Biochemist: The target is the osmotically-inducible protein OsmY from an unclassified Dyella: MKPSQRGPRDEPGDPAGHAGEQGPRRAQPDDEDILHTICERLAGDADVDASEIDVSVRDGRVLLAGMVPSRQTRRDAEAIAESARGVHEVENRLKVESEDTPPF

The starting binder is a nanobody, numbered sequentially along its chain: QVQLVESGGGLVQPRGSLRLSCAASGFLFRYYRMSWYRQAPGKEREMVSTISKGGKSTNYSDSVKGRFTISRDNAKNTVYLHMNSLKPEDTAVYYCNAPNMFDPPWGQGTQVTVSS

Co-folded model of the target and the binder:
């Protein structure tokens, strides 16, 4: 399983060097902070219907679920989730309507 | 921490109606899809309805479609199930839950009994 399927995420080992404890002004965001950030960024994106994307967060791990209209929307949602501070992993379970919906 | 408290159940005659409520606390309710489930004695818990976090999208199991309506009030952190045209086969303990939450806790549920 390759991380390249998660969009343009680049996980540097350390912010501003080697120490997460040296974060400039605040402690690591908790899961509620991460959830809030991701949901608000999704809601602010004109190409993403945030109300149809389910976001779950645990220990910096993000799960995305729901249906989206295109592969581009799936990638965009993943990129937004990956961009939030404190996120260490994004599991993208979004399904694309044109690809994952059988005729019935 | 996360708490889900179901209420509104009771004994009702066939073709009767009930409104269930689920009060949620300890998490950012407005960001989660919410679902209603039910469990009859000796049976597995089954989902009967689900509603998206914004309330725009709803879905129902075939057994309740047309009779039950799910809704939510994000200002009150509450999800509802309006049950109409009740049948004896709707007898069960009803639960709400956030299906996409990691390790979602279950409340005690609320008993619905339809008798004739």
């Amino acid at each position: 399983m390759k991380p390249s399927q998660r969009g343009p995420r680049d996980e540097p080992g350390d912010p501003a060097g080697h120490a997460g404890e040296q974060g400039p002004r605040r402690a690591q965001p908790d899961d509620e902070d991460i959830l809030h950030t991701i949901c608000e960024r999704l809601a602010g994106d004109a190409d993403v219907d945030a109300s149809e994307i389910d976001v779950s967060v645990r220990d910096g791990r993000v799960l995305l679920a729901g249906m989206v209209p295109s592969r581009q929307t799936r990638r965009d949602a993943e990129a937004i989730a990956e961009s939030a501070r404190g996120v260490h992993e994004v599991e993208n379970r979004l399904k694309v309507e044109s690809e994952d919906t059988p005729p019935f | 921490q996360v708490q889900l408290v179901e209420s509104g159940g009771g004994l009702v005659q066939p073709r009767g109606s009930l409104r269930l409520s689920c009060a949620a606390s300890g998490f950012l309710f407005r960001y989660y899809r919410m679902s209603w489930y039910r469990q009859a004695p000796g049976k597995e818990r089954e989902m009967v309805s689900t509603i998206s976090k914004g309330g725009k999208s709803t879905n129902y199991s075939d057994s309740v479609k047309g009779r039950f309506t799910i809704s939510r009030d994000n200002a009150k952190n509450t999800v509802y199930l309006h049950m109409n045209s009740l049948k004896p086969e709707d007898t069960a303990v009803y639960y709400c839950n956030a299906p996409n939450m990691f390790d979602p806790p279950w409340g005690q549920g609320t008993q619905v009994t339809v008798s004739s």

How does it sit?

Structural biologist: Every structure and binding verdict here comes from computation rather than experiment. In the binder's CDR1, L28, Y31 and Y32 lie against a target helix, while R33 forms a salt bridge with target D54. In CDR2, K53 hydrogen-bonds to the target backbone and K56 pairs with target D49. In CDR3, N100, F102 and D103 follow the target strand from S56 to R58.

Biochemist: The first round puts G26→F, R33→N and F102→Y into the binder. Is that neutral for binding?

Structural biologist: No, it's predicted to be very detrimental, so the start remains the incumbent. No reliable pose emerges. Asparagine cannot keep the salt bridge to target D54, a plausible cost, but the binder also gains bulk near target E32 and a hydroxyl beside the strand.

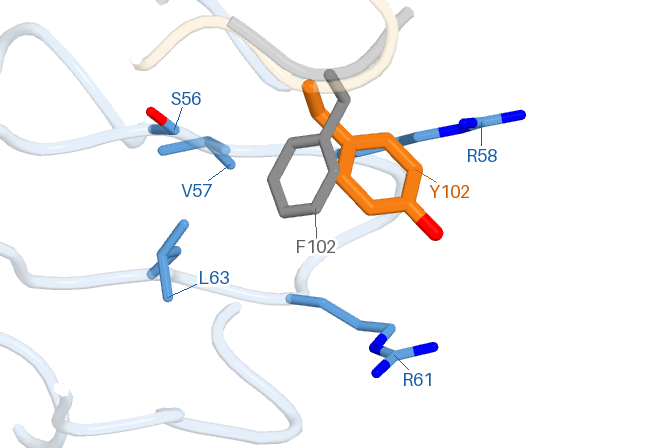
Binder F102→Y, overlaid on the earlier pose near target S56, V57 and R58, with the old side chain gray, the new one orange and target residues blue. In every panel, a dashed line is a polar contact in that particular model; only those that persist from model to model count as bonds in the text.

Biochemist: Do R30→K, N100→G and M101→L improve complementarity?

Structural biologist: No, predicted binding worsens sharply, with no dependable placement. Binder R30 only grazes target H36 and binder M101 has no steady contact, so I suspect the glycine, whose flexibility could loosen the backbone hydrogen bond to target S56.

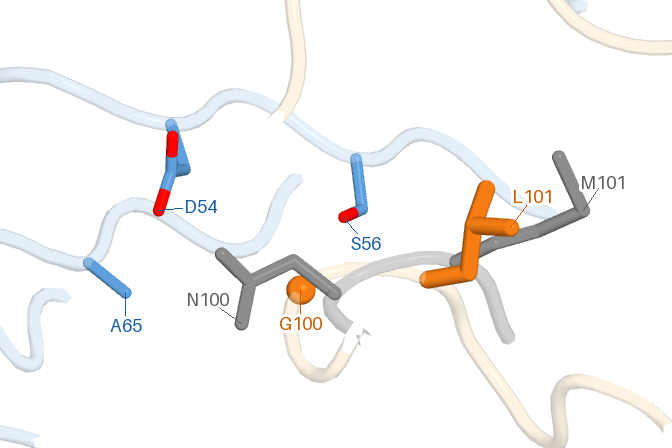
Binder N100→G and M101→L with target D54, S56 and A65.

Biochemist: Do L28→Y and R30→G weaken or strengthen binding?

Structural biologist: They weaken it in the model. Binder L28 rests against target E32, whereas the larger tyrosine meets target H36 in a shifted pose. The glycine gives up a light touch on that histidine. Either edit could be responsible.

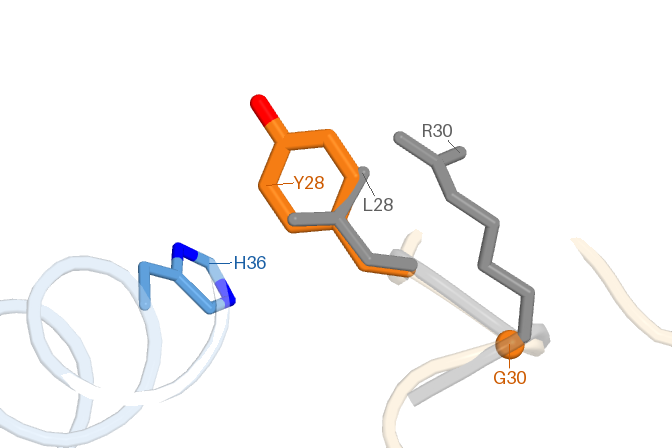
Binder L28→Y and R30→G near target H36, with the old binder overlaid on the new pose.

Biochemist: Is the version with Y32→K and F102→L a better binder than the incumbent?

Structural biologist: No, it's predicted to be far poorer, and its position is uncertain. The binder loses aromatic rings against both target L35 and the strand. A charged lysine probably suits that leucine badly, though its effect isn't isolated.

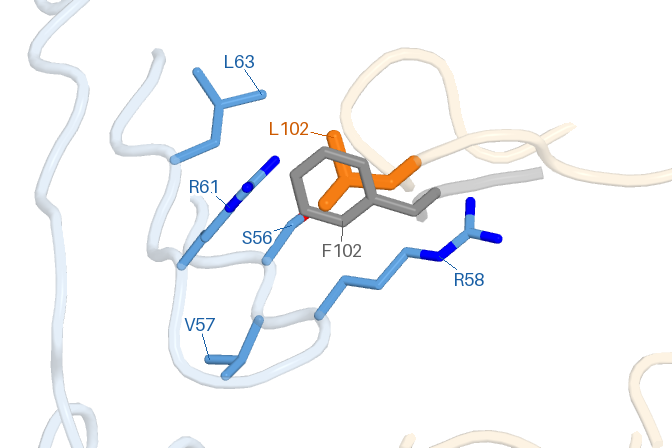
Binder F102→L with target S56, V57 and R58.

Biochemist: How's binding affected by K53→R and D103→T?

Structural biologist: Negatively, by the prediction. Binder R53 keeps lysine's hydrogen bonds to the backbone of target A50 and I53, but neutral threonine loses the salt bridge to target R58. The pose shifts and binder F102 leaves target S56 and V57, suggesting the cost lies in CDR3.

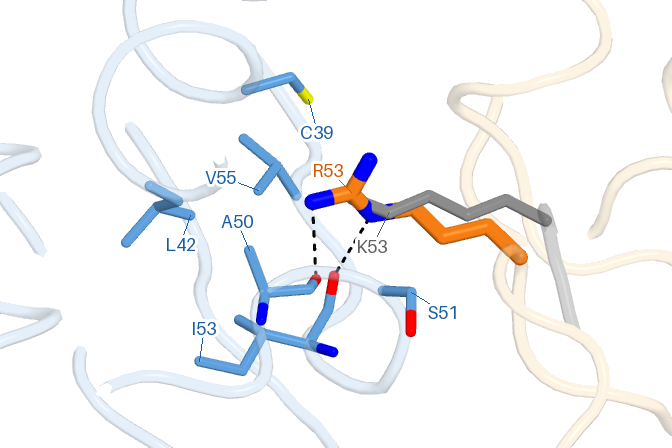
Binder K53→R with target A50, S51 and I53.

Biochemist: Are F27→Y, R30→L and F102→L neutral together?

Structural biologist: No, they're computed to be detrimental. The pose moves: binder Y27 meets target H36, binder L30 has no stable partner, and binder L102 leaves the strand for target D31. Binder K56 gains a salt bridge to target E97, apparently too little to offset helix contacts lost by binder L28 and Y31.

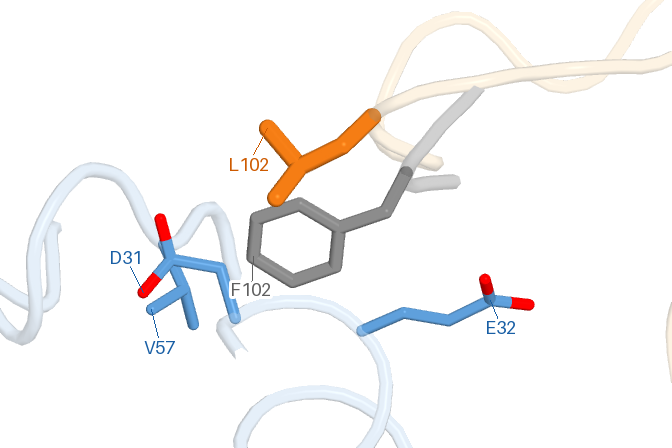
Binder F102→L near target D31, E32 and V57, with the old binder overlaid on the new pose.

Biochemist: Do F27→S, G54→Y and F102→E improve the fit?

Structural biologist: No, modelled binding is much worse, without a trustworthy pose. Binder F27 and G54 only brush the target, while binder F102 covers the strand. Glutamate might seem a partner for target R58, but no benefit shows in this combination.

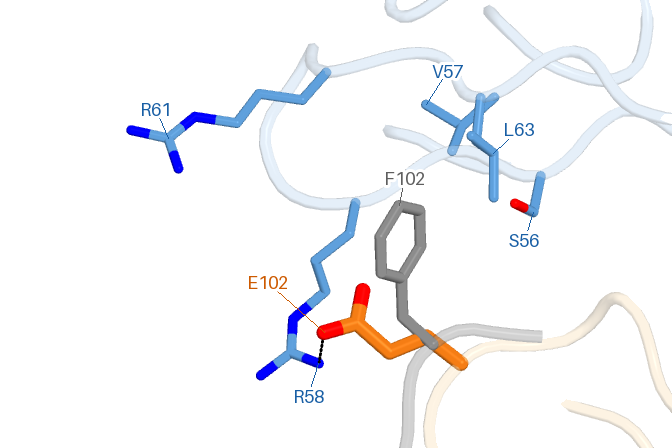
Binder F102→E with target S56, V57 and R58.

Biochemist: Do S52→G, G54→R and N100→Y weaken or strengthen binding?

Structural biologist: They strengthen predicted binding, and this becomes the incumbent. Binder Y100 keeps the backbone hydrogen bond to target S56 and lays its ring against target D54 and A65. Binder R54 presses against target S51 and makes a backbone hydrogen bond to target E52, which binder G52 just skims.

In the shifted pose, binder N59 and S61 reach target F104, while binder K56 loses its salt bridge to target D49. The added packing probably helps, but no single edit can take the credit.

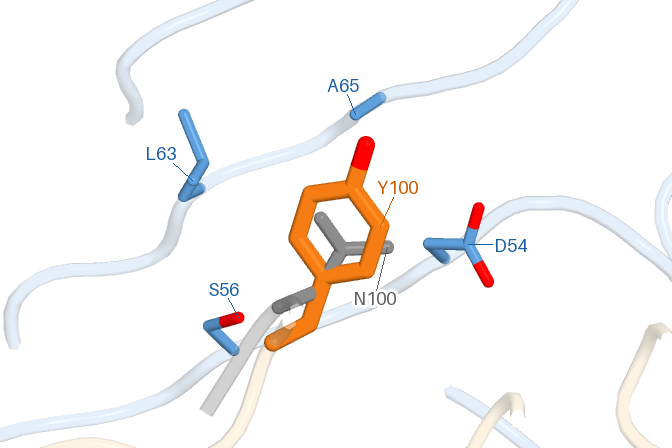
Binder N100→Y with target D54, S56, L63 and A65.

Biochemist: How's binding affected by G55→L and F102→P?

Structural biologist: Positively, in the model, so both edits carry forward. Binder L55 keeps the backbone hydrogen bond to target E52 and adds packing against target A50 and E52. Binder P102 covers less strand than phenylalanine, touching only target R58, but may compensate by stiffening CDR3.

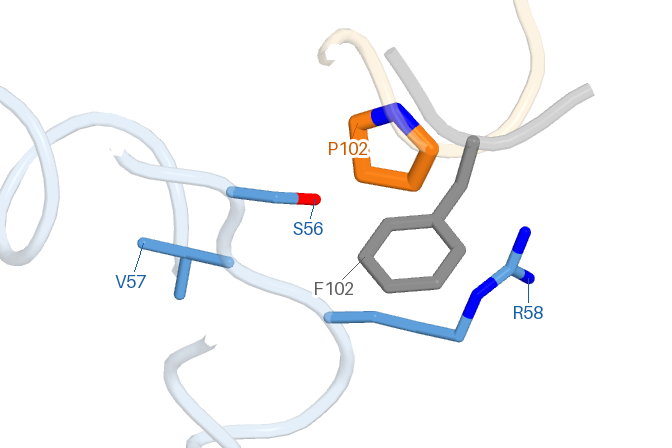
Binder F102→P with target S56, V57 and R58.

Biochemist: Is a round of Y32→R and L55→F neutral?

Structural biologist: No, it's predicted to be strongly detrimental. Binder position 32 trades packing against target L35 for a salt bridge with target E32, and binder F55 has no lasting contact. Binder K53 loses a backbone hydrogen bond to target E52, and binder R54 loses the salt bridge it has with target D49 in the incumbent. Binder L28 gains helix contacts, but the losses seem to dominate.

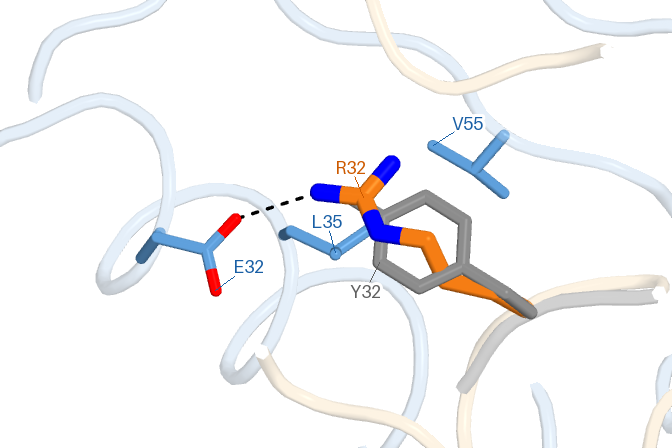
Binder Y32→R with target E32, L35 and V55.

Biochemist: Do Y31→F and Y32→T improve complementarity?

Structural biologist: No, expected binding falls steeply, and no pose is convincing. Binder Y31 lies across target L35, H36, C39 and E40, hydrogen-bonding to the histidine and glutamate. Phenylalanine lacks its hydroxyl, and threonine may be too short to replace the neighboring ring against target L35.

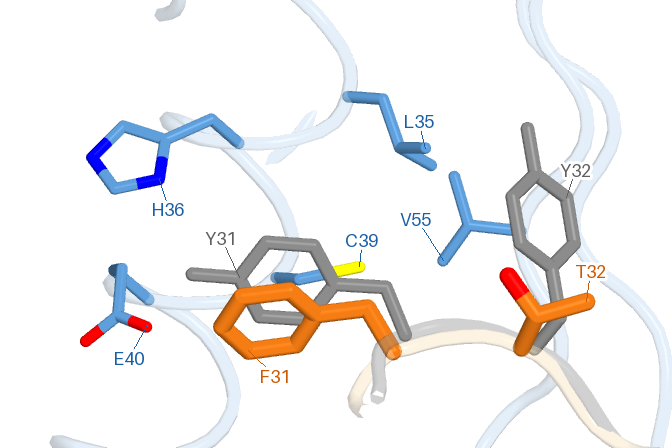
Binder Y31→F and Y32→T, overlaid on the earlier pose near target L35, H36, C39 and E40.

Biochemist: Do R30→W, T50→F and D103→W weaken or strengthen binding?

Structural biologist: They weaken it greatly in the prediction, leaving the placement unresolved. In the incumbent, binder T50 touches target F104, while binder R30 and D103 graze target H36 and R58 respectively. Large aromatics could cause crowding, but the contacts don't settle the cause.

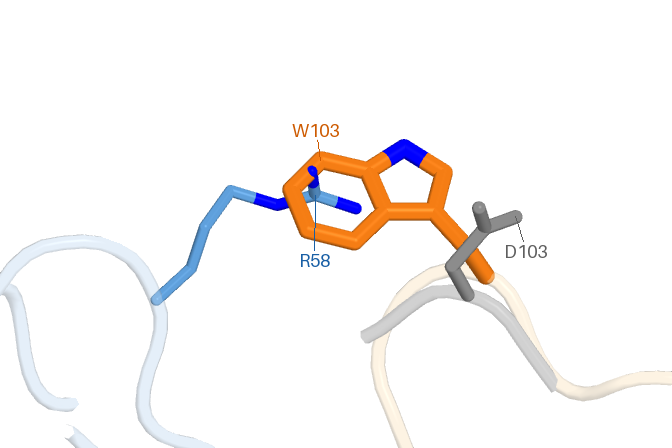
Binder D103→W, overlaid on the earlier pose beside target R58.

Biochemist: Does the version with G26→D and G52→L bind better than the incumbent?

Structural biologist: No, it's computed to be much poorer, with no clear pose. These binder glycines sit near target E32 and E52 respectively. Aspartate might repel the first glutamate, and leucine might not fit beside the second.

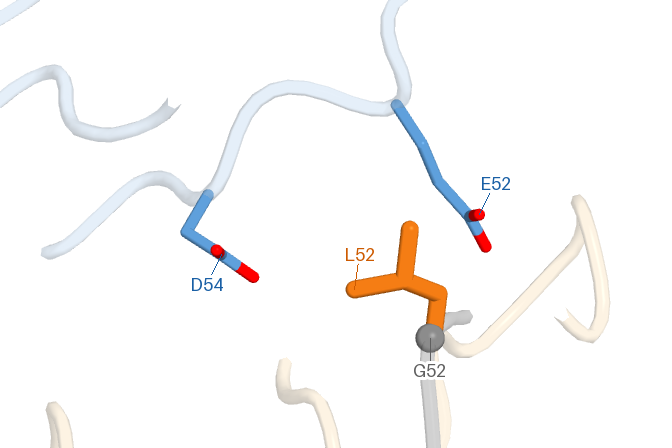
Binder G52→L, overlaid on the earlier pose near target E52 and D54.

Biochemist: How's binding affected by R54→M and Y100→G?

Structural biologist: Very negatively, according to the model, which finds no secure placement. Methionine cannot form the salt bridge to target D49, and glycine removes the ring against target D54 and A65. Both losses plausibly matter.

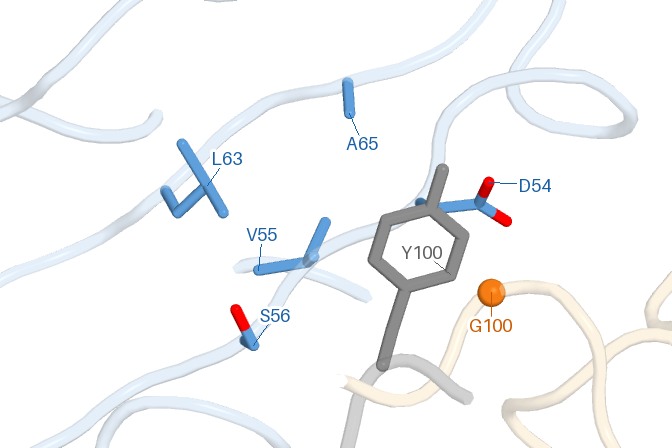
Binder Y100→G with target D54, S56, L63 and A65.

Biochemist: Are R30→F, Y31→W and Y100→W neutral for binding?

Structural biologist: No, they're predicted to be highly detrimental, and the pose is indeterminate. The binder loses a charge near target H36, and both tyrosines become bulkier rings without hydroxyls. Aromatic character alone may not satisfy the helix or strand, though these edits can't be separated.

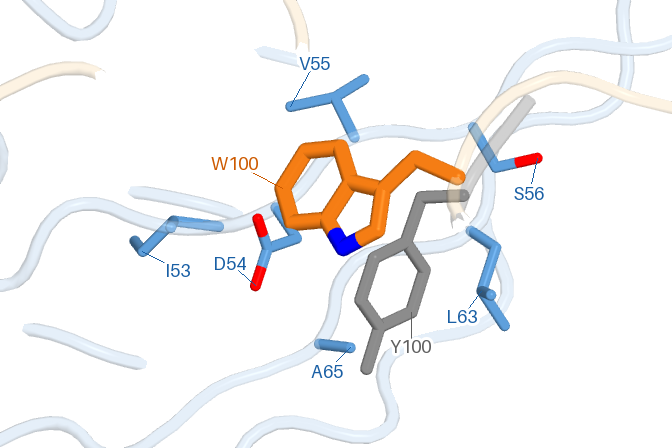
Binder Y100→W, overlaid on the earlier pose near target D54, S56, L63 and A65.

Biochemist: Do L28→P and L55→G improve the fit?

Structural biologist: Yes, predicted binding improves, making this the incumbent. Binder P28 still rests against target E32. The restored binder G55 keeps its backbone hydrogen bond to target E52 but sheds leucine's packing, and binder K53 loses its backbone bond to that glutamate. The contacts don't explain the gain; proline may help hold CDR1 in shape.

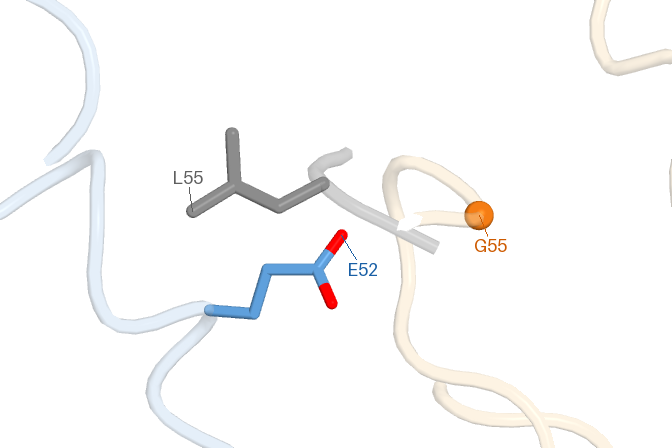
Binder L55→G beside target E52, with the old binder overlaid on the new pose.

Biochemist: Do Y31→L and R33→Y weaken or strengthen binding?

Structural biologist: They're expected to weaken it severely, and no credible pose appears. Leucine cannot reproduce tyrosine's hydrogen bonds to target H36 and E40, and removing arginine leaves target D54 without that charged partner. Either could account for it.

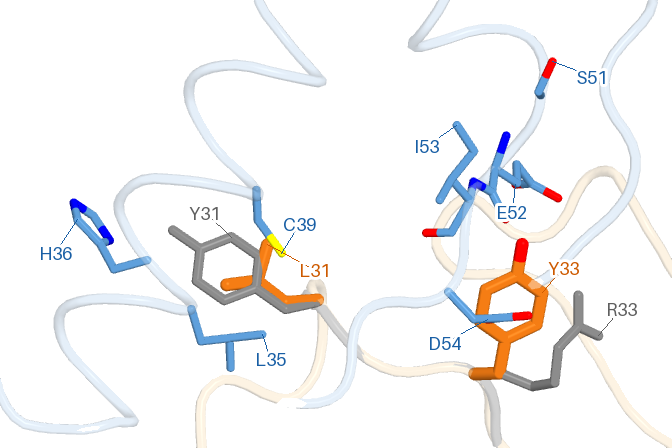
Binder Y31→L and R33→Y, overlaid on the earlier pose near target L35, H36, C39 and D54.

Biochemist: Which design comes out best overall?

Structural biologist: The one carrying L28→P, S52→G, G54→R, N100→Y and F102→P. It's predicted to bind far better than the start, with a confidently modelled interface.

Its sequence is: QVQLVESGGGLVQPRGSLRLSCAASGFPFRYYRMSWYRQAPGKEREMVSTIGKRGKSTNYSDSVKGRFTISRDNAKNTVYLHMNSLKPEDTAVYYCNAPYMPDPPWGQGTQVTVSS

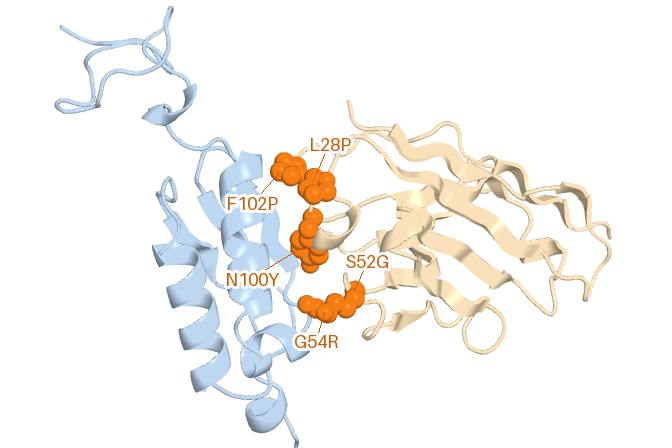
The final complex, with the target pale blue, the binder pale orange and side chains that differ from the start as orange spheres.

Biochemist: So what does this target want from a binder?

Structural biologist: On the helix, the predictions favor tyrosines at binder 31 and 32, both covering target L35 and the first hydrogen-bonding to target H36 and E40, with a compact proline at binder 28. They also favor matched charges: binder R30, R33 and R54 pair with target E40, D54 and D49 respectively, and binder D103 pairs with target R58.

CDR2 holds target E52 largely through backbone hydrogen bonds, with glycines at binder 52 and 55. Along the strands, the favored design sets binder Y100 against target D54, L63 and A65, and binder P102 against target R58.

The predictions disfavor combinations that replace the interface tyrosines, strip those charges, or put leucine at binder 52 or phenylalanine at binder 55. Every round changes several residues, so each preference at a single position remains an inference.